The target was 6-carboxy-5,6,7,8-tetrahydropterin synthase from Bdellovibrionota, or possibly one domain of it: MSSLFRTKLLVHFDFEASHSLDTREAPHPHLWKTVLTFTGEPTKGRIIDFPTLESAVHSDLASLPNSYLNENADLLPEGRAFPTCETLGASMFTVVREKTVTRLRTENSTLTLLSVQVQLCEGAKVYGSAVVEPLSSTS

The starting nanobody, numbered sequentially along its chain, was: QVQLVESGGGLVQAGGSLRLSCAASGIIFTNAVMAWYRQDPGKQRALVARINRKGKPIYDDSVKGRFTISRDNAKNTVHLQMNSLKPEDTAVYYCNAFVVKEMEHYWGQGTQVTVSS

Structure prediction before any mutation:
Amino acid sequence: MSSLFRTKLLVHFDFEASHSLDTREAPHPHLWKTVLTFTGEPTKGRIIDFPTLESAVHSDLASLPNSYLNENADLLPEGRAFPTCETLGASMFTVVREKTVTRLRTENSTLTLLSVQVQLCEGAKVYGSAVVEPLSSTS
Amino acid sequence: QVQLVESGGGLVQAGGSLRLSCAASGIIFTNAVMAWYRQDPGKQRALVARINRKGKPIYDDSVKGRFTISRDNAKNTVHLQMNSLKPEDTAVYYCNAFVVKEMEHYWGQGTQVTVSS
């Protein structure tokens, strides 16, 4: 029987990190508020142990807090891309899908990363926001 | 106490060269992204060159091919080699250190570069 509901787990991963646009700005810190959205088929009322999922995400993304994002080669796969909500979201999606989801599928083979939302913040004010999700094509 | 001390500025003829130096103290230099900025009268400071902690430089388009930024982590210094100088390169040049783990900027007092025609 198919589920009557689509269930999603939201992992919040907030951190301070610095970035700069290429030649126009000095490096400066921001609060980056991110949400990683997972799904999967529940077993006995849960998709996965949430502390296990949260700890794995934080561990696999441990290079981001207190860093200068422009120096992170894994965040800039196109070379000249800047650390933005879009590019950071794409990089986080790739890392978490390839490391976290792959590893934790031993606990639930249906565990899937649906999206990464990235907000660029200064205090309570949001200066930018993006949601990154895979294309719905076969590839 | 953090100090950034620039040296090497002065008066030079167009087509000439200068080498700016910046000595840093009071920071863990290997944790700093180092840069040179310039300031024209009545304008905001503008990036000239930046060198990250791994030694990868970036340059403003107006100085590419003429200026070279370098760092010496053993001596806690950053340098700007300025070749083929033009009168429009005349400005006050500032050393900047962004200490990544502290998320703090530090600035030098500036050194005047004057290029005469």

All structures and binding effects described here were predicted by computation, and none was measured.

The first step combined the binder edits Asn52Asp and Phe98Met. Asn52, in CDR2, had rested against the target's Glu71, and Phe98, in CDR3, against its Ser18 and Pro27. Computed binding went down, and the starting design remained the incumbent. The variant could not be placed reliably on the target. A new negative charge beside Glu71 may have been repelled, or a flexible methionine may have been a poor substitute for a flat ring.

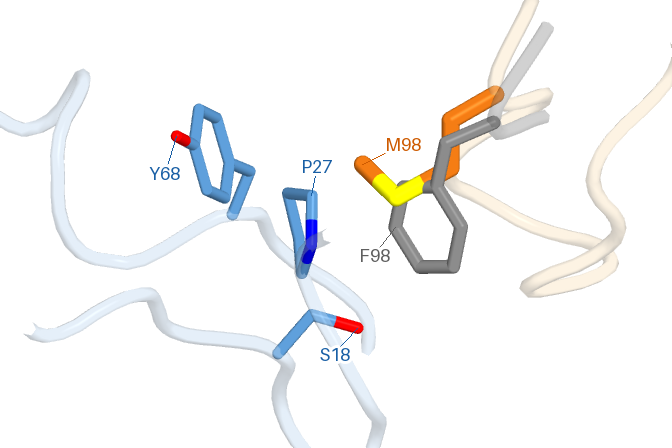
Phe98Met is shown with the old side chain in gray, the new one in orange and target residues Ser18, Pro27 and Tyr68 in blue. Each close-up shows one of several predicted models, with close polar atoms joined by dashes; the text goes by what most predictions agree on, which may be fewer bonds.

The second step paired Val33Leu, at a CDR1 residue that touched target Tyr68, with Phe98Leu, at the ring lying against target Ser18 and Pro27. By the model, this variant was far less likely to bind, and no dependable arrangement of the complex emerged. Both edits preserved hydrophobic character, which suggested that shape mattered at one or both sites.

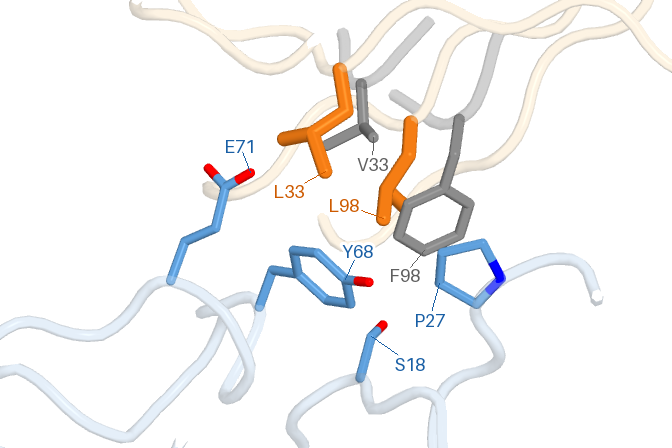
Phe98Leu and Val33Leu appear with target Ser18, Pro27, Tyr68 and Glu71.

Next came Lys56Arg and His105Asn. Lys56 in CDR2 had no lasting contact with the target, while His105 in CDR3 leaned on target Pro27 and hydrogen-bonded to its backbone. Computed binding was essentially unchanged, so the incumbent stayed. Arg56 found no steady partner either, and Asn105 kept the hydrogen bond without the packing. The histidine ring therefore seemed dispensable.

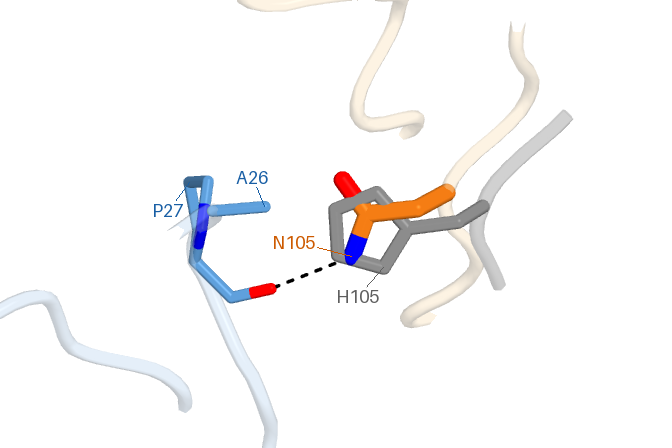
His105Asn is drawn beside target Ala26 and Pro27.

In the fourth step, Asn52His altered the binder residue next to target Glu71, and Phe98Thr the one against target Ser18 and Pro27. Computed binding fell steeply, and the model gave no trustworthy placement. A small, branched threonine could hardly have covered the same surface as phenylalanine, although the histidine may have shared in the loss.

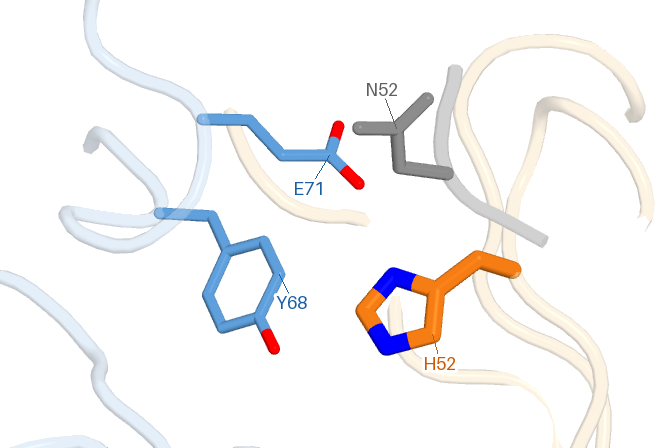
Asn52His is shown with target Tyr68 and Glu71.

Arg53His and Lys101Val followed. Arg53 in CDR2 had held target Glu71 through a salt bridge, a backbone hydrogen bond and packing, whereas Lys101 in CDR3 only grazed target Asn66. The model judged the variant much less likely to bind and left its position uncertain. Histidine is shorter than arginine and mostly uncharged at neutral pH, so a broken salt bridge was a plausible cause.

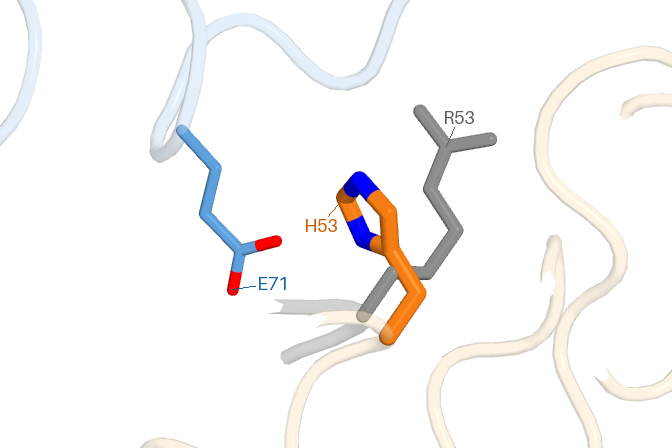
Arg53His appears next to target Glu71.

The sixth step joined Val99Leu to His105Asn. Val99 in CDR3 had no steady partner on the target, and His105 had its packing and backbone hydrogen bond with target Pro27. Computed binding went up, and both edits passed into a new incumbent. Leu99 made no lasting contact, Asn105 kept the hydrogen bond, and the binder's framework residue Tyr37 gained one to the backbone of target Glu25. Since His105Asn had made little difference alongside Lys56Arg, the leucine may have helped indirectly by adjusting how CDR3 sat, but it was never tested alone.

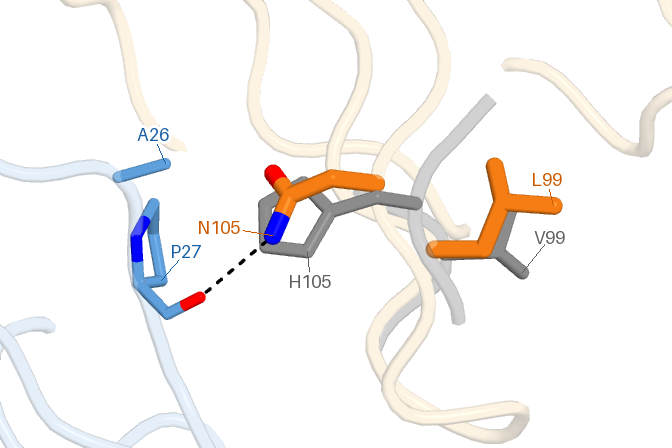
His105Asn and Val99Leu are drawn with target Ala26 and Pro27.

On this background, Asn52His and Arg53His changed neighboring CDR2 residues that both touched target Glu71, the arginine also supplying the salt bridge and backbone hydrogen bond. The result was a large drop in computed binding. His52 still lay against the glutamate, but His53 had no persistent contact with the target. This pointed to the arginine's interactions as the likelier loss.

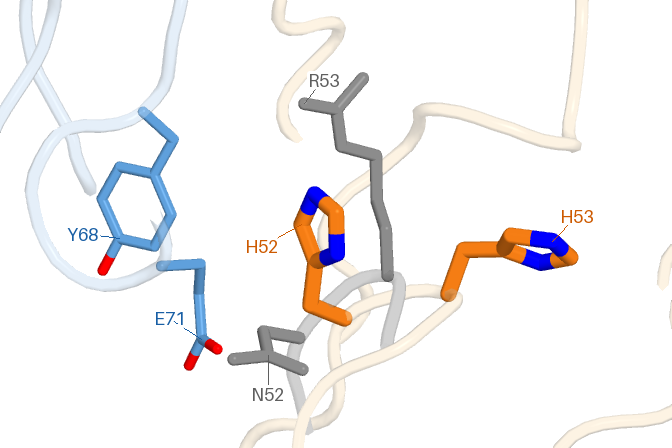
Asn52His and Arg53His are shown near target Tyr68 and Glu71.

The eighth step made Phe98Tyr and Met103Phe in CDR3. Phe98 had covered target Ser18 and Pro27, and Met103 had lain among target Glu16, Ala17, Pro29 and Asn66. The variant was about as likely to bind as the incumbent, by the model, and was not adopted. Tyr98 kept the ring's contacts and added a hydrogen bond to Ser18, while Phe103 touched all of the methionine's partners except Ala17. Elsewhere, binder Tyr37 and Asn105 lost their hydrogen bonds to the target backbone, so gains and losses may have cancelled.

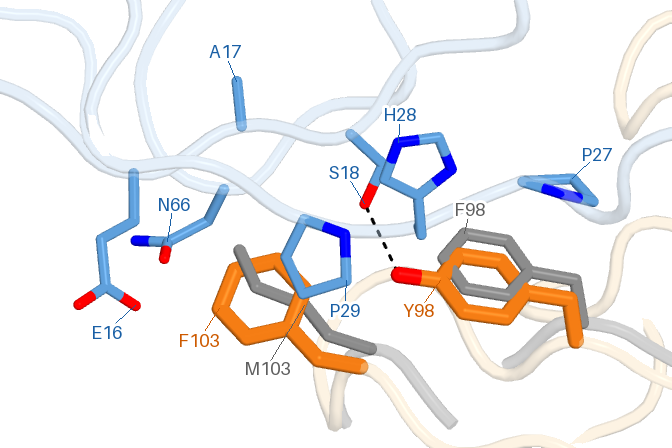
Met103Phe and Phe98Tyr appear among target residues including Glu16, Ala17, Ser18, Pro27, Pro29 and Asn66.

Arg53Ser and Val100Phe were tried next. Arg53 was the salt-bridge partner of target Glu71, and Val100 in CDR3 sat against target Ser67 and Tyr68. Computed binding went down sharply, with no reliable picture of the complex. Serine could not supply the arginine's charge, and phenylalanine may have been too bulky for the valine's place.

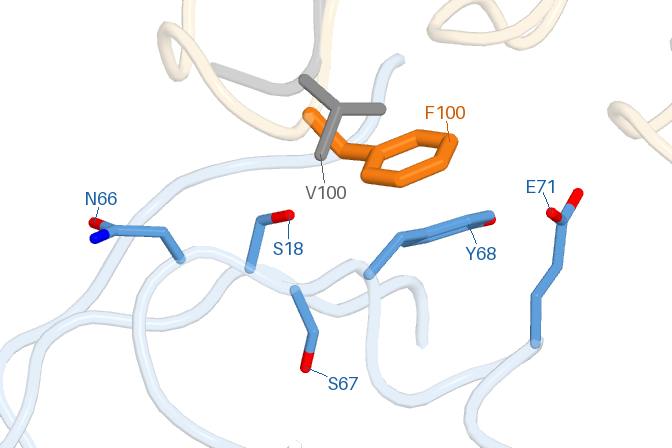
Val100Phe is drawn with target Ser18, Asn66, Ser67, Tyr68 and Glu71.

The tenth step brought Asn52Phe and Lys101Pro. Binder Asn52 had touched only Glu71 on the target, and Lys101 by now had no steady contact. This design was far more likely to bind, by the model, and became the incumbent with both edits. Phe52 spread across target Tyr68, Asn70 and Glu71, while Pro101 made no lasting contact. The broad ring probably covered surface that asparagine could not reach, and proline may have stiffened CDR3 in a useful shape. Their shares of the gain could not be separated.

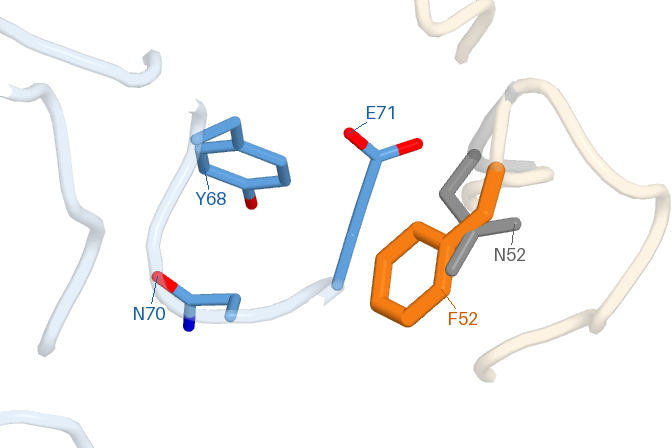
Asn52Phe is shown with target Tyr68, Asn70 and Glu71.

Phe98Tyr was then combined with Val100Ser. In the new incumbent, Phe98 reached target Tyr68 as well as Ser18 and Pro27, and Val100 still met target Ser67 and Tyr68. Computed binding dropped by a wide margin. Tyr98 retained its packing and hydrogen-bonded to Ser18. Ser100 traded the valine's packing for a hydrogen bond to the backbone of target Asn66, and binder Phe52 lost touch with Tyr68. As Tyr98 had been tolerated in the eighth step, the serine was the stronger suspect. New hydrogen bonds apparently did not repay the loss of nonpolar contact around the target's tyrosine.

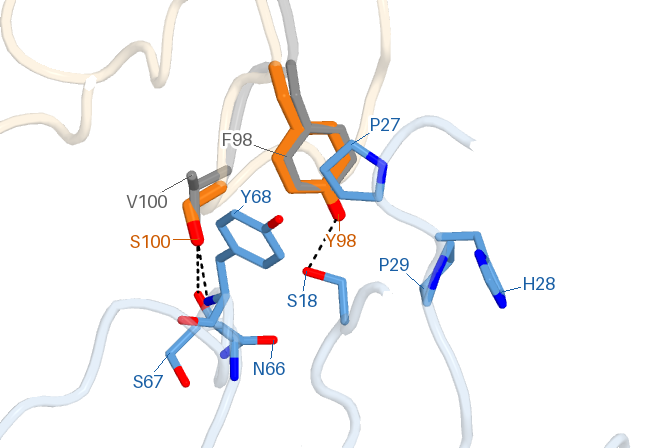
Phe98Tyr and Val100Ser appear with target residues including Ser18, Pro27, Asn66, Ser67 and Tyr68.

In the twelfth step, Arg53Trp replaced the binder's charged partner for target Glu71, and Val100Gln the side chain against target Ser67 and Tyr68. The model found binding much less likely and could not settle on a placement. Tryptophan offered bulk without charge, and glutamine put a polar amide where a compact hydrocarbon had been. Either could have been responsible.

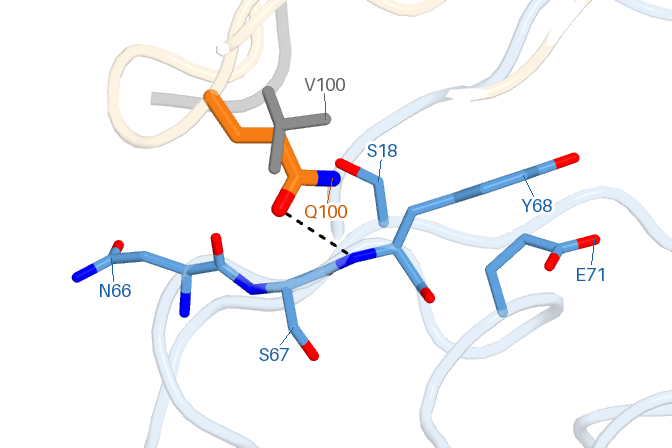
Val100Gln is drawn among target Ser18, Asn66, Ser67, Tyr68 and Glu71.

Arg50Pro and Phe52Tyr came next, both in CDR2. Arg50 had lain against target Pro27 and Tyr68, and Phe52 against target Tyr68, Asn70 and Glu71. Computed binding fell far below the incumbent's. Pro50 had no stable contact, whereas Tyr52 kept the phenylalanine's partners. Losing the arginine's reach, perhaps with backbone strain from proline, was a likely reason, though a cost from the added hydroxyl remained possible.

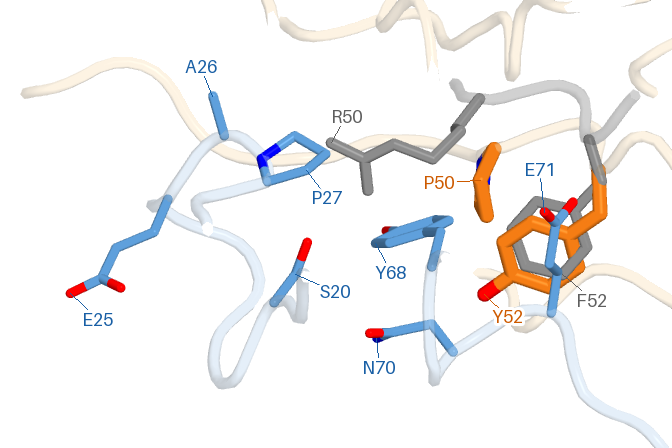
Phe52Tyr and Arg50Pro are shown with target residues including Glu25, Pro27, Tyr68, Asn70 and Glu71.

The fourteenth step paired Phe52Tyr with Arg53His, editing the ring over target Tyr68, Asn70 and Glu71 together with the arginine bridged to that glutamate. Binding became far less likely in the model, which yielded no convincing complex. The result agreed with the earlier losses involving histidine at binder position 53, without clearing the tyrosine.

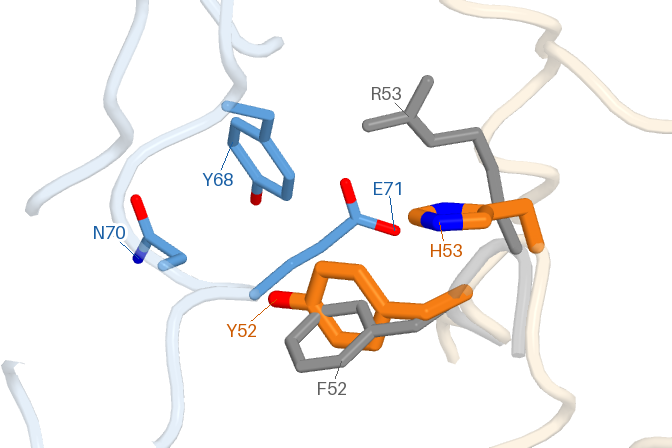
Phe52Tyr and Arg53His are overlaid on the incumbent's pose beside target Tyr68, Asn70 and Glu71.

Phe52Leu and Asn105Glu followed. Binder Phe52 had spanned target Tyr68, Asn70 and Glu71, and Asn105 had hydrogen-bonded to the backbone of target Pro27. Computed binding went down heavily. Leu52 reached only Glu71, and Glu105 held no steady contact, perhaps because a carboxylate cannot donate a hydrogen bond as an amide can. The binder also seemed to shift. Its Leu47 and Ile58 met target Arg24 and Thr23, respectively, its Arg50 left target Tyr68 and bonded to the backbone of target Glu25, and its Trp107 came away from target Ala26. The new contacts evidently did not compensate.

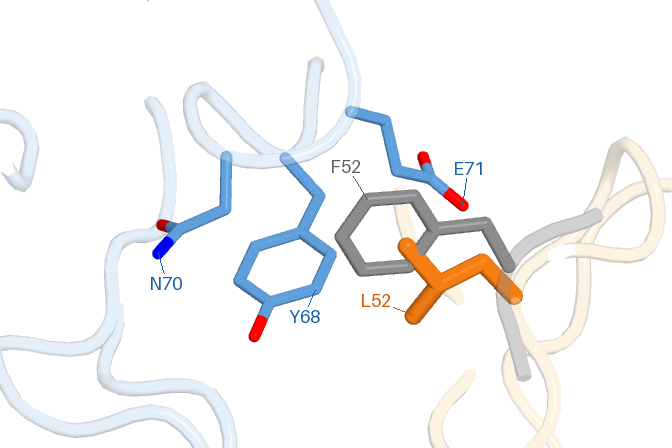
Phe52Leu appears with target Tyr68, Asn70 and Glu71.

The sixteenth step made Phe52Tyr, at the ring facing target Tyr68, Asn70 and Glu71, and Arg53Lys, at the salt bridge to Glu71. By the model, the variant was much less likely to bind. Yet Tyr52 kept the same partners, and Lys53 preserved the salt bridge, backbone hydrogen bond and packing. Only the contact between binder Val100 and target Tyr68 disappeared, so the contacts did little to explain so large a fall.

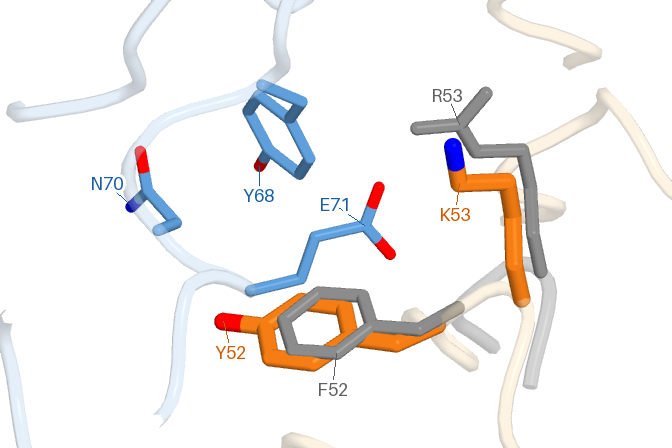
Phe52Tyr and Arg53Lys are drawn beside target Tyr68, Asn70 and Glu71.

Val100Phe and Asn105Leu were then introduced in CDR3, where the valine had touched target Ser67 and Tyr68 and the asparagine had bonded to the backbone of target Pro27. Computed binding declined steeply. Phe100 kept the valine's partners and added target Asn66, while Leu105 rested on Pro27 without a hydrogen bond. Binder Leu47, Arg50 and Ile58 gained the same contacts as in the fifteenth step, but Arg53 lost its packing against target Glu71 and Trp107 left target Ala26. The larger ring or the missing hydrogen bond may have unseated the binder slightly.

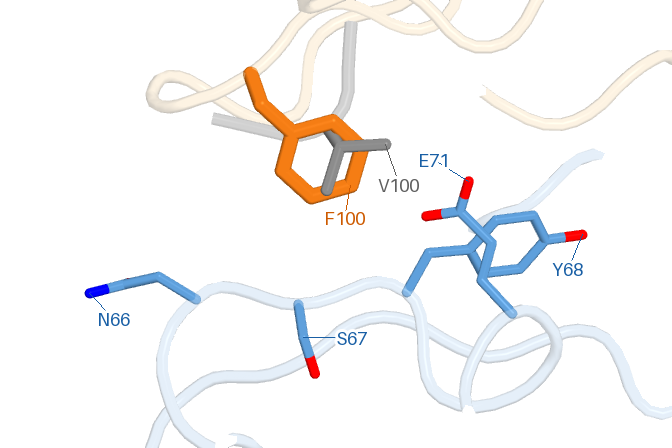
Val100Phe is shown with target Asn66, Ser67, Tyr68 and Glu71.

The best design overall was the incumbent from the tenth step, carrying Asn52Phe, Val99Leu, Lys101Pro and His105Asn. Its computed binding was far above that of the start, and its interface was predicted with moderate confidence. Its sequence was: QVQLVESGGGLVQAGGSLRLSCAASGIIFTNAVMAWYRQDPGKQRALVARIFRKGKPIYDDSVKGRFTISRDNAKNTVHLQMNSLKPEDTAVYYCNAFLVPEMENYWGQGTQVTVSS

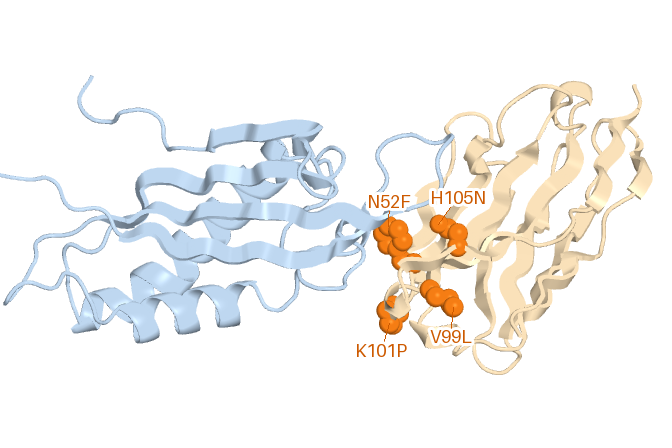
The whole final complex is shown with the target in pale blue, the binder in pale orange and the side chains that differ from the start as orange spheres.

Because edits always came in pairs, the preferences at single positions remained inferences. The predictions favored a binder that surrounded target Tyr68 with Val33, Arg50, Phe52, Phe98 and Val100, while Arg53 held target Glu71. Phenylalanine was preferred at binder position 52, a long arginine at 50 and 53, an aromatic ring at 98, and a compact nonpolar side chain at 100 and perhaps 33. Around this core, binder Met103 lay among target Glu16, Ala17, Pro29 and Asn66, where phenylalanine also appeared tolerable. Binder Tyr37 and Asn105 provided hydrogen bonds to the target backbone at Glu25 and Pro27, and binder Trp107 covered target Ala26. Leu99 and Pro101 accompanied the gains without steady contacts, possibly by shaping CDR3.

The predictions disfavored every variant that replaced binder Arg53, even with lysine, removed the ring at 98, or made position 100 polar or bulky. They also went against designs with proline at 50, leucine at 33, glutamate or leucine at 105, and aspartate, histidine, leucine or tyrosine at 52. On the whole, they favored preserving the close fit around the target's Tyr68 and Glu71 over adding contacts at its expense.